# Fitting an antibody Fv to an Fe-S oxidoreductase

The surface this antibody covers combines an N-terminal segment with neighbouring strands and loops of an Fe-S oxidoreductase from Microbacteriaceae. The target sequence may represent one domain of that protein.

Target: MRLGTRWAFGSVPPVSVPAEMRERIAAAETAFTGDGANRHWTLTWLEGRPIAELDDGTVVRDTIVDAHDADEDW

Starting design: VH: EVQLVQSGAEVKKPGSSVKVSCKASGGFSSHDIISWVRQAPGQGLEWMGAIFLIYGTANYAQKFQGRVTITADESTSTAYMELSSLRSEDTAVYYCARNGITLGDADYWGQGTLVTVSS VL: NFMLTQPHSVSESPGKTVTISCTRSSGSIGSDPVQWYQQRPGSAPTTVIYEDSNRASGVPDRFSGSIDSSSNSASLTISGLKTEDEADYYCQSSDVEKQVAIFGGGTKLTVL

The two are predicted to dock like this:
Amino acid sequence: MRLGTRWAFGSVPPVSVPAEMRERIAAAETAFTGDGANRHWTLTWLEGRPIAELDDGTVVRDTIVDAHDADEDW
Amino acid sequence: EVQLVQSGAEVKKPGSSVKVSCKASGGFSSHDIISWVRQAPGQGLEWMGAIFLIYGTANYAQKFQGRVTITADESTSTAYMELSSLRSEDTAVYYCARNGITLGDADYWGQGTLVTVSS
Amino acid sequence: NFMLTQPHSVSESPGKTVTISCTRSSGSIGSDPVQWYQQRPGSAPTTVIYEDSNRASGVPDRFSGSIDSSSNSASLTISGLKTEDEADYYCQSSDVEKQVAIFGGGTKLTVL
Repeated sequence: MRLGTRWAFGSVPPVSVPAEMRERIAAAETAFTGDGANRHWTLTWLEGRPIAELDDGTVVRDTIVDAHDADEDW
Repeated sequence: EVQLVQSGAEVKKPGSSVKVSCKASGGFSSHDIISWVRQAPGQGLEWMGAIFLIYGTANYAQKFQGRVTITADESTSTAYMELSSLRSEDTAVYYCARNGITLGDADYWGQGTLVTVSS
Repeated sequence: NFMLTQPHSVSESPGKTVTISCTRSSGSIGSDPVQWYQQRPGSAPTTVIYEDSNRASGVPDRFSGSIDSSSNSASLTISGLKTEDEADYYCQSSDVEKQVAIFGGGTKLTVL
């Protein structure tokens, strides 16, 4: 049952990943300063919105909110 | 190599509750999604809900909302499904299943747990 | 939520090809990935196809999955049919907005 998907850092995201997320994922990978080997993205949907999280805690959303804002009270 | 082992068969009375366990022998990942699916005798597969370990939250099929609770204990790598207010229609085999933590993975299913509700 | 409709049963002879359909009632079949599961009597389901057309590990290449947007359906095709393929087959997709999984009603495949 596909309620989420997971793929390797640096790989082409699966077709199930929304198009609006792909550019943001690529930008986050470009900005990543660590070793991406053995790191994975996980995409899930929360309240109708896609959330992609890298194993290091980096978060990509369909909004302008970045990983730091994901920890803030809203 | 991933194995999901479920608790044994149960016989329950109407109006009671049942709690089925599902242990992952290789452990959980924080990104695992554990689903519960039931199958009444001679019937098809029916998704009940899932726990998203990344959020620590569960999501339920509308039919079961208010009667089902899905939890996990990451320290023991065990997921739980509790169904309350049991009726004879709840007699089924209850499966747990997880998305694997590897790329392009198939779902992995437990062996199933028969719950019989008899008056 | 949408529904997934499958034929109740299909049958075919060994060596032939069978196709099992899975029609989505609302929204596009292409909006959400489709899985196919095989279930033999007394056993848990196993994945045959994931994400529309990918075979699970160990699944023979005579199993294939496809999507048809014009009929709003998915299909499981089994070529070179063997008696061991006799089982129940379920399609499955998700409602991504609600984060729920949806199964088709299942299809009993008989190999005669």

Every structure and binding effect described here is computed rather than measured. Binder residues are marked HC (heavy chain) or LC (light chain) and numbered sequentially along each chain, without an antibody numbering scheme.

At the start, target Met1 sits between the two chains, target Arg2 pairs with LC Glu51, and target Leu3 lies against HC Ile33, Trp47 and Phe52. Each round makes swaps in the reference, the best design so far.

## Round 1

Problem: What follows from swapping HC Ala50 to Val, LC Glu51 to Arg and LC Val100 to Ile?

Solution: Predicted affinity falls sharply, and no reliable binding arrangement emerges. LC Glu51, in CDR-L2, forms a salt bridge with target Arg2, so reversing its charge probably creates repulsion. The other swaps add bulk near target Leu3 and may contribute.

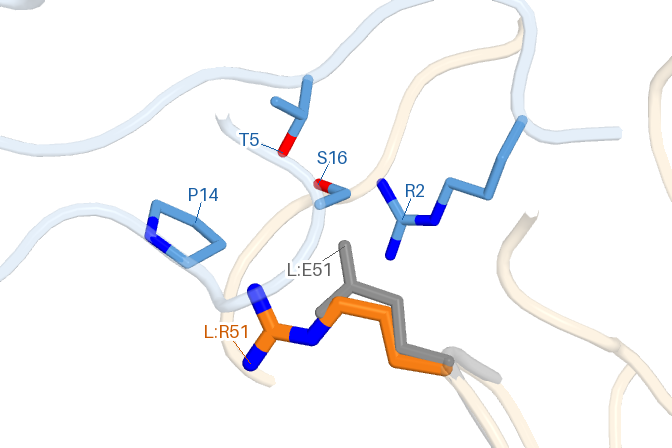
LC Glu51 to Arg, overlaid on the reference pose, with the old side chain gray, the new one orange and target Arg2, Thr5, Pro14 and Ser16 blue. These views use one predicted model apiece and draw its polar contacts as dashes; a bond that most other predictions lack is treated as absent in the text.

## Round 2

Problem: How does the design fare with HC Asp32 to Tyr, HC Asp105 to Glu and LC Gln99 to Met?

Solution: It ranks far worse and cannot be placed reliably. In the reference, LC Gln99 rests against target Trp45, the HC Asp105 backbone bonds to target Arg2, and HC Asp32 has no lasting contact. These contacts single out no cause.

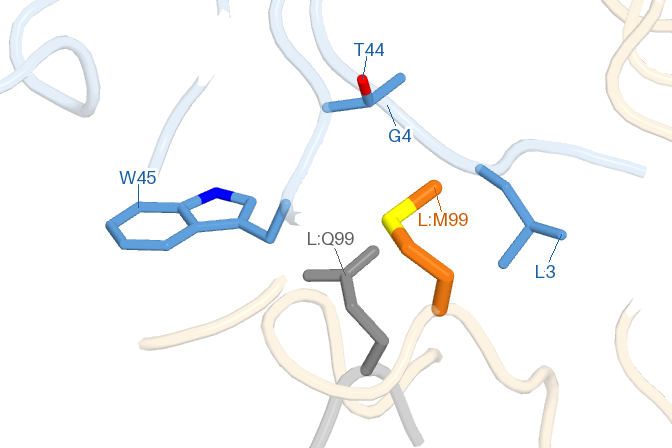
LC Gln99 to Met beside target Leu3, Gly4, Thr44 and Trp45.

## Round 3

Problem: In CDR-H3, what do HC Leu103 to Met and HC Asp105 to Phe do?

Solution: The pair is predicted to be tolerated, without gain, so the reference stays. HC Met103 loses leucine's contact with target His40, while HC Phe105 keeps the backbone bond to target Arg2 and lies against Arg2 and Arg6. Loss and gain may cancel.

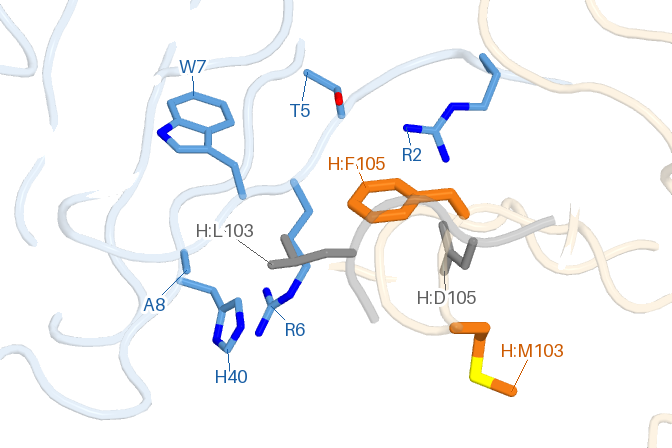
HC Asp105 to Phe and Leu103 to Met near target Arg2, Arg6 and His40.

## Round 4

Problem: What happens with HC Leu103 to Lys and, in CDR-L1, LC Pro33 to Glu?

Solution: Predicted affinity rises, and both swaps enter the reference. LC Glu33 trades proline's contact with target Ser16 for a salt bridge to Arg2. HC Lys103 leaves target His40 and bonds backbone to backbone with target Arg6, as HC Ile101 now does too. Charge pairing and backbone pairing could each help, but neither swap is tested alone.

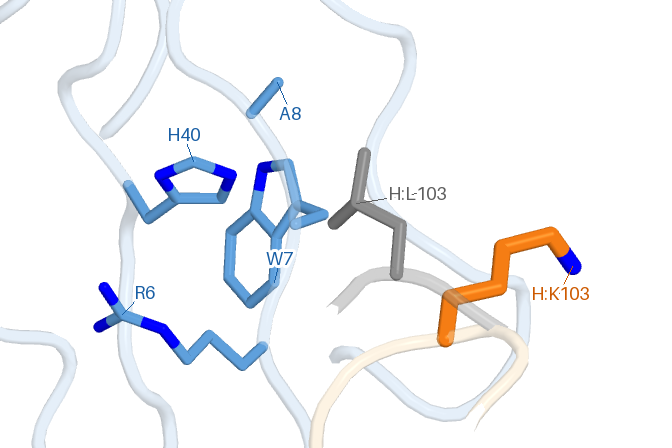
HC Leu103 to Lys with target Arg6, Trp7, Ala8 and His40.

## Round 5

Problem: What is the effect of HC Phe52 to Met, in CDR-H2?

Solution: This single swap is predicted to be severely damaging. Phenylalanine presses against target Leu3, whereas methionine contacts Thr44 instead, and the HC Ile101 backbone loses a bond to target Arg2. A flexible hydrophobic chain apparently cannot replace the ring's broad, rigid face.

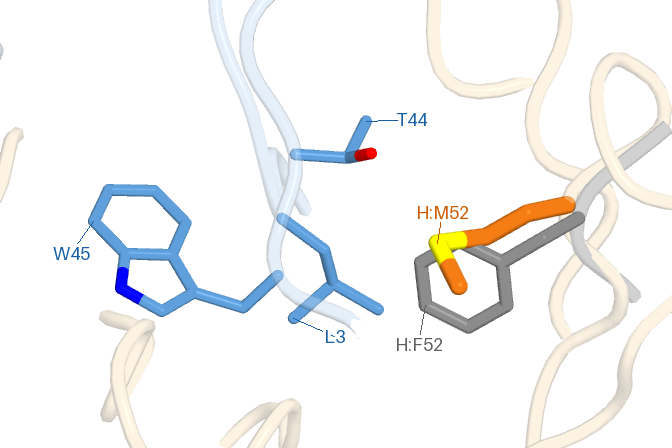
HC Phe52 to Met among target Leu3, Thr44 and Trp45.

## Round 6

Problem: Where do HC Tyr55 to Phe and HC Ile101 to Val leave the design?

Solution: It ranks far worse, with no dependable model of the complex. HC Tyr55, in CDR-H2, hydrogen-bonds to target Thr44, and phenylalanine lacks the hydroxyl. Valine shortens a residue that touches target Gly4. Either loss could matter.

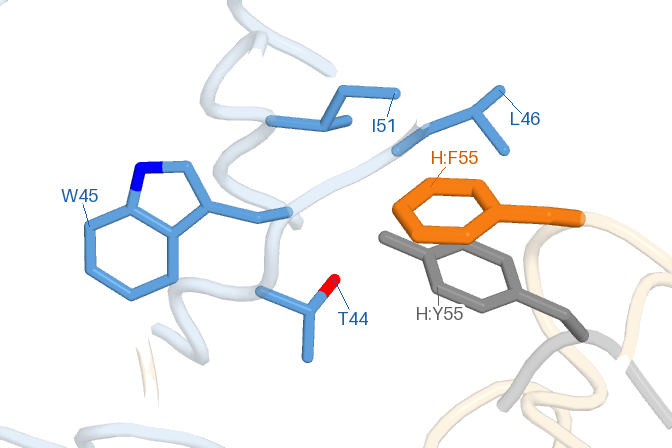
HC Tyr55 to Phe beside target Thr44, Leu46 and Ile51.

## Round 7

Problem: What comes of combining HC Ile33 to Glu, HC Ile101 to Leu and HC Asp107 to Gly?

Solution: Predicted affinity falls. In CDR-H1, HC Glu33 keeps isoleucine's contact with target Leu3 and adds bonds to the backbone from Met1 to Leu3. HC Leu101 retains the backbone bond to target Arg6 but not Arg2. HC Gly107 loses aspartate's bond to target Met1, and LC Tyr37 lets go too. These losses, or the cost of burying glutamate, may outweigh the gains.

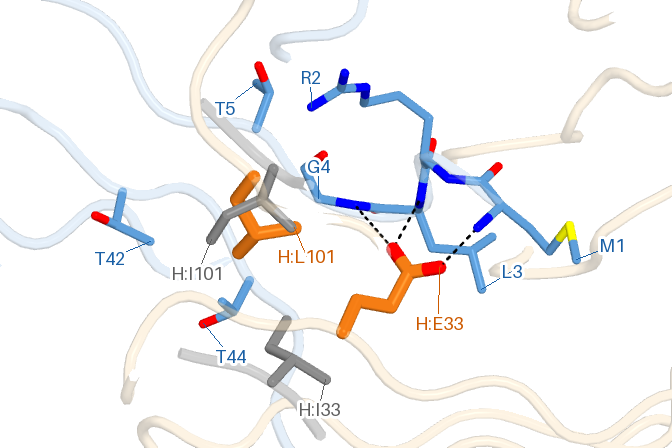
HC Ile101 to Leu and Ile33 to Glu around target Met1 through Thr5.

## Round 8

Problem: How does HC Tyr55 to Phe fare alongside LC Gln35 to Trp?

Solution: The variant ranks worse. HC Phe55 still covers target Thr44, Leu46 and Ile51 but loses the Thr44 hydrogen bond. LC Trp35 presses on target Met1 and Arg2, which glutamine only grazes, while LC Glu51 loses its packing against that arginine. The missing hydroxyl and crowding by tryptophan are both plausible causes.

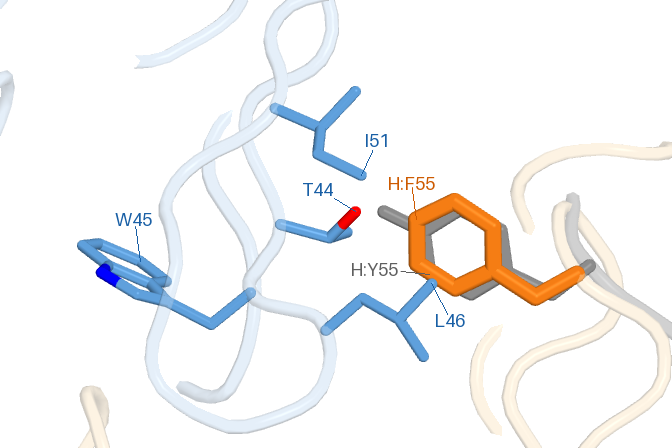
HC Tyr55 to Phe with target Thr44, Trp45, Leu46 and Ile51.

## Round 9

Problem: What does HC Asp107 to Asn, in CDR-H3, do alone?

Solution: It is predicted to be damaging. Aspartate hydrogen-bonds to the backbone of target Met1, whereas asparagine hardly reaches it, and HC Asn99 also loses its hold there. The side chains are similar in size, suggesting that charge matters, perhaps to complement the target's free amino terminus.

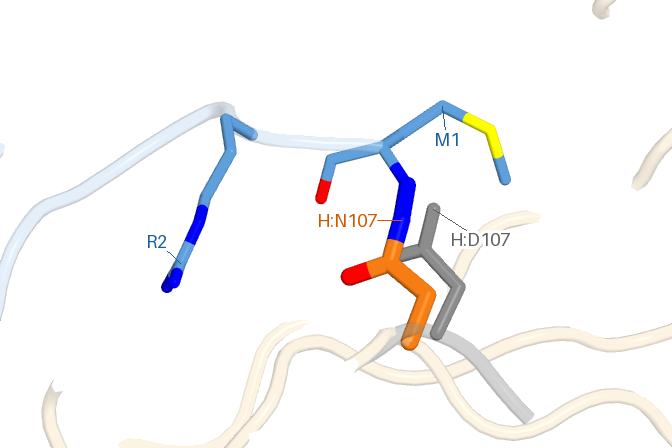
HC Asp107 to Asn next to target Met1 and Arg2.

## Round 10

Problem: In CDR-L3, what follows from LC Gln92 to Phe and LC Val100 to Asp?

Solution: Predicted affinity falls steeply, leaving the binding geometry uncertain. LC Gln92 touches target Met1 and bonds to its backbone, a bond that a phenyl ring cannot make. LC Asp100 would also put charge near hydrophobic target Leu3. Both may be costly.

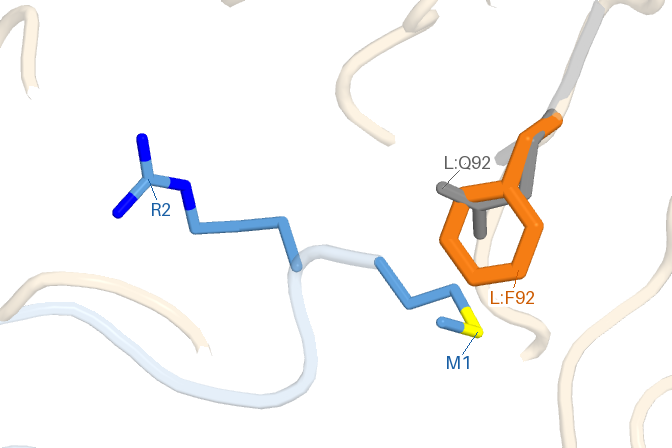
LC Gln92 to Phe, overlaid on the reference pose, by target Met1 and Arg2.

## Round 11

Problem: How does the design respond to HC Ile101 to Tyr?

Solution: It ranks better and becomes the reference. Isoleucine's contact with target Gly4 and backbone bonds to Arg2 and Arg6 give way to packing against Thr5 and Arg6. HC His31 shifts from target Arg6 to touch Glu53 and bond with Thr42. The benefit may come from the ring's larger surface or from this rearrangement.

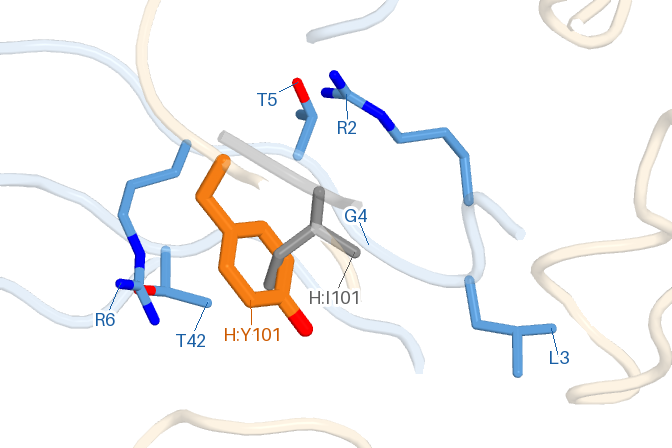
HC Ile101 to Tyr among target Arg2, Gly4, Thr5, Arg6 and Thr42.

## Round 12

Problem: What happens with LC Ser31 to Asp and LC Glu97 to Pro?

Solution: The pair is predicted to be highly damaging. Neither residue at LC position 31 steadily contacts the target, and LC Pro97 touches target Trp45 as glutamate does, so local contacts explain little. Proline may constrain CDR-L3, and elsewhere HC His31 loses its bond to target Thr42 and contact with Glu53.

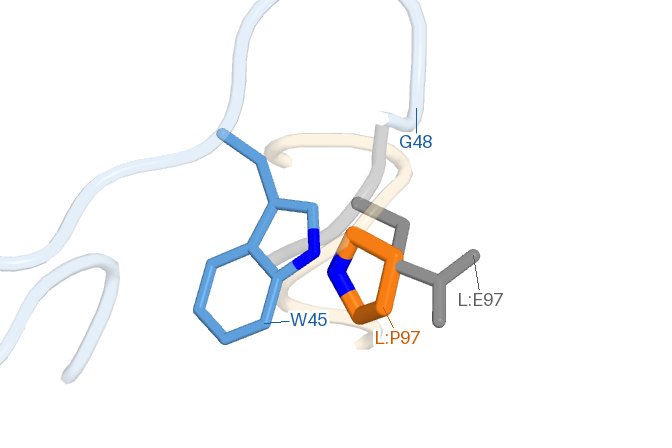
LC Glu97 to Pro near target Trp45 and Gly48.

## Round 13

Problem: What is the effect of HC Asp107 to Glu with LC Val96 to Ile?

Solution: Predicted affinity falls a long way. HC Glu107 keeps the bond to the target Met1 backbone but loses aspartate's packing, while LC Ile96, like valine, touches target Leu3 and Trp45. HC His31 loses the same interactions as in round 12. Slightly larger side chains may disturb a close fit, though the contacts hardly explain so large a drop.

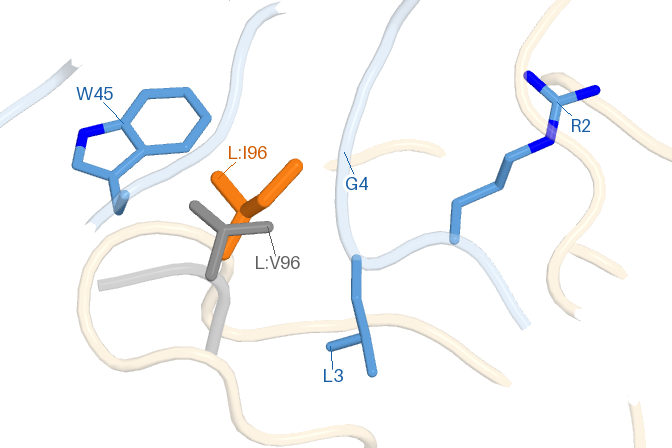
LC Val96 to Ile beside target Arg2, Leu3, Gly4 and Trp45.

## Round 14

Problem: What comes of HC Tyr55 to Glu, HC Tyr101 to Glu and LC Ser94 to Phe?

Solution: The design ranks far worse, and its placement is unreliable. The HC swaps remove rings that cover target Thr44, Leu46 and Ile51, and Thr5 and Arg6, respectively. LC Phe94 puts bulk where serine bonds to the target Arg2 backbone. Any of these could be responsible.

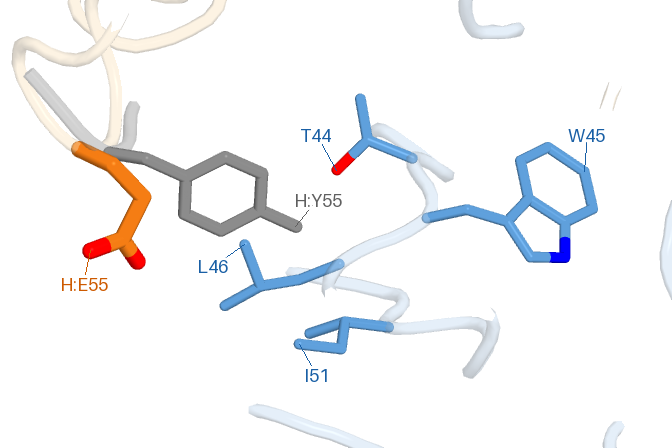
HC Tyr55 to Glu, overlaid on the reference pose, near target Thr44, Leu46 and Ile51.

## Round 15

Problem: Where do HC Tyr101 to Gln and LC Val96 to Phe leave the design?

Solution: Its predicted affinity falls. HC Gln101 replaces tyrosine's packing with a backbone bond to target Arg6. LC Phe96 reaches beyond target Leu3 and Trp45 to Arg2, Gly4 and Ser16. That wider reach may crowd the site or simply fail to repay the lost packing.

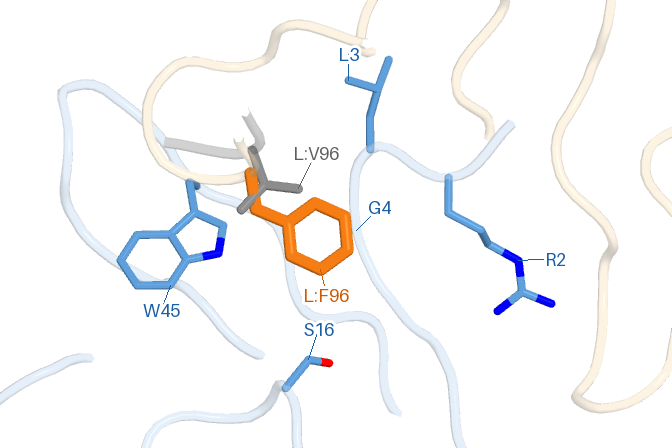
LC Val96 to Phe among target Arg2, Leu3, Gly4, Ser16 and Trp45.

## Round 16

Problem: What do HC Tyr101 to Met and LC Gln99 to Gly do together?

Solution: The ranking is essentially unchanged, and the reference stays. HC Met101 lies against target Gly4 and Arg6, with backbone bonds to Arg2, Thr5 and Arg6. LC Gly99 loses glutamine's bond to the target Trp45 backbone. The effects may offset each other, and a ring at HC position 101 appears dispensable.

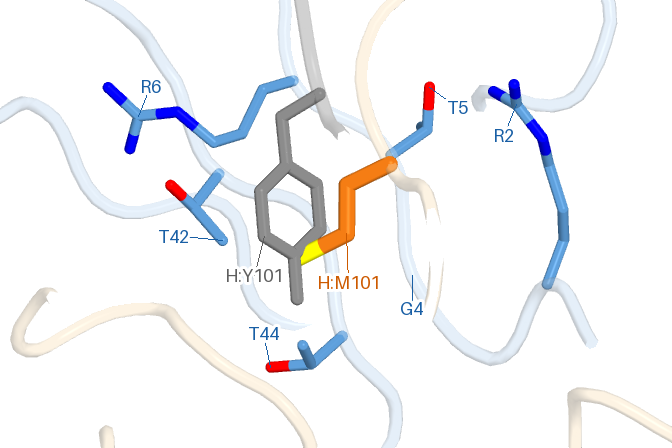
HC Tyr101 to Met with target Arg2, Gly4, Thr5 and Arg6.

## Round 17

Problem: What follows from HC Gly100 to Asn, HC Tyr101 to Leu and HC Asp105 to Glu?

Solution: The combination is predicted to be advantageous and becomes the reference. HC Leu101 leaves target Thr5 and Arg6 to nestle against Arg2, Thr42 and Thr44, its backbone bonding to Arg2 and Thr42. The HC Thr102 and Lys103 backbones gain bonds to target Arg6 and Arg2, respectively. HC Asn100 keeps glycine's backbone bond to target Arg2, which HC Glu105, like aspartate, only brushes. The loop seems to settle differently as a whole, and no single swap earns the credit: HC Leu101 and Glu105 each also occur in a variant that ranks worse.

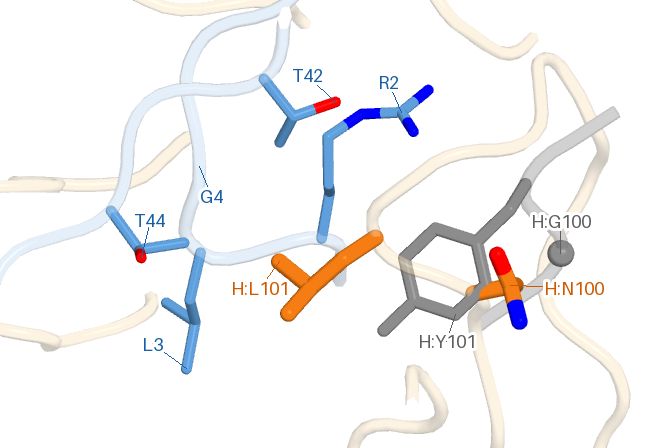
HC Tyr101 to Leu and Gly100 to Asn, with the old binder overlaid on the new pose, near target Arg2, Thr42 and Thr44.

## The resulting design

The round 17 design is the best overall: VH: EVQLVQSGAEVKKPGSSVKVSCKASGGFSSHDIISWVRQAPGQGLEWMGAIFLIYGTANYAQKFQGRVTITADESTSTAYMELSSLRSEDTAVYYCARNNLTKGEADYWGQGTLVTVSS VL: NFMLTQPHSVSESPGKTVTISCTRSSGSIGSDEVQWYQQRPGSAPTTVIYEDSNRASGVPDRFSGSIDSSSNSASLTISGLKTEDEADYYCQSSDVEKQVAIFGGGTKLTVL

It carries HC Gly100 to Asn, Ile101 to Leu, Leu103 to Lys and Asp105 to Glu, plus LC Pro33 to Glu. It ranks far better than the start, and its interface is predicted with confidence.

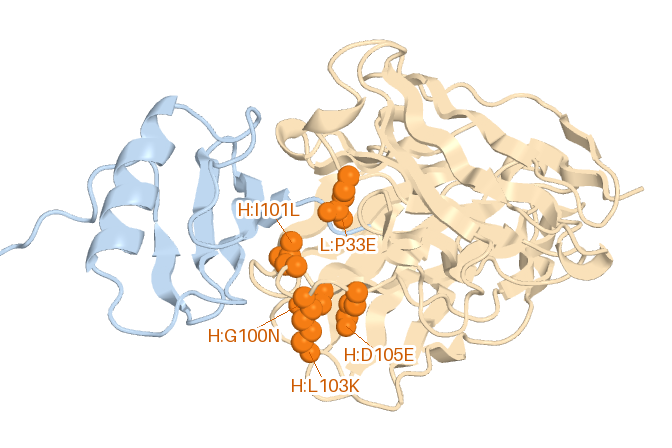
The final complex, with the target pale blue, the binder pale orange and side chains that differ from the start as orange spheres.

## What this target wants

The predictions favor a close-fitting pocket for target Met1, lined by hydrophobic HC Val37, HC Trp109 and LC Phe103, with polar LC Gln92 and a short acid at HC position 107. They favor acids at LC positions 33 and 51 to meet target Arg2, with the latter also reaching Arg6.

Target Leu3 appears best served by hydrophobic HC Ile33, HC Phe52 and LC Val96, and the patch at target Thr44, Leu46 and Ile51 by the ring and hydroxyl of HC Tyr55. CDR-H3 has room for variation: tyrosine, methionine or leucine can serve at HC position 101, depending on the accompanying swaps, while the loop's backbone bonds to the target's arginines.

The predictions argue against exchanging HC Phe52 for methionine or replacing HC Asp107. On the weaker evidence of combined swaps, they also discourage positive charge at LC position 51, proline at LC position 97, and extra bulk at LC positions 35, 92, 94 and 96, around the target's N-terminus.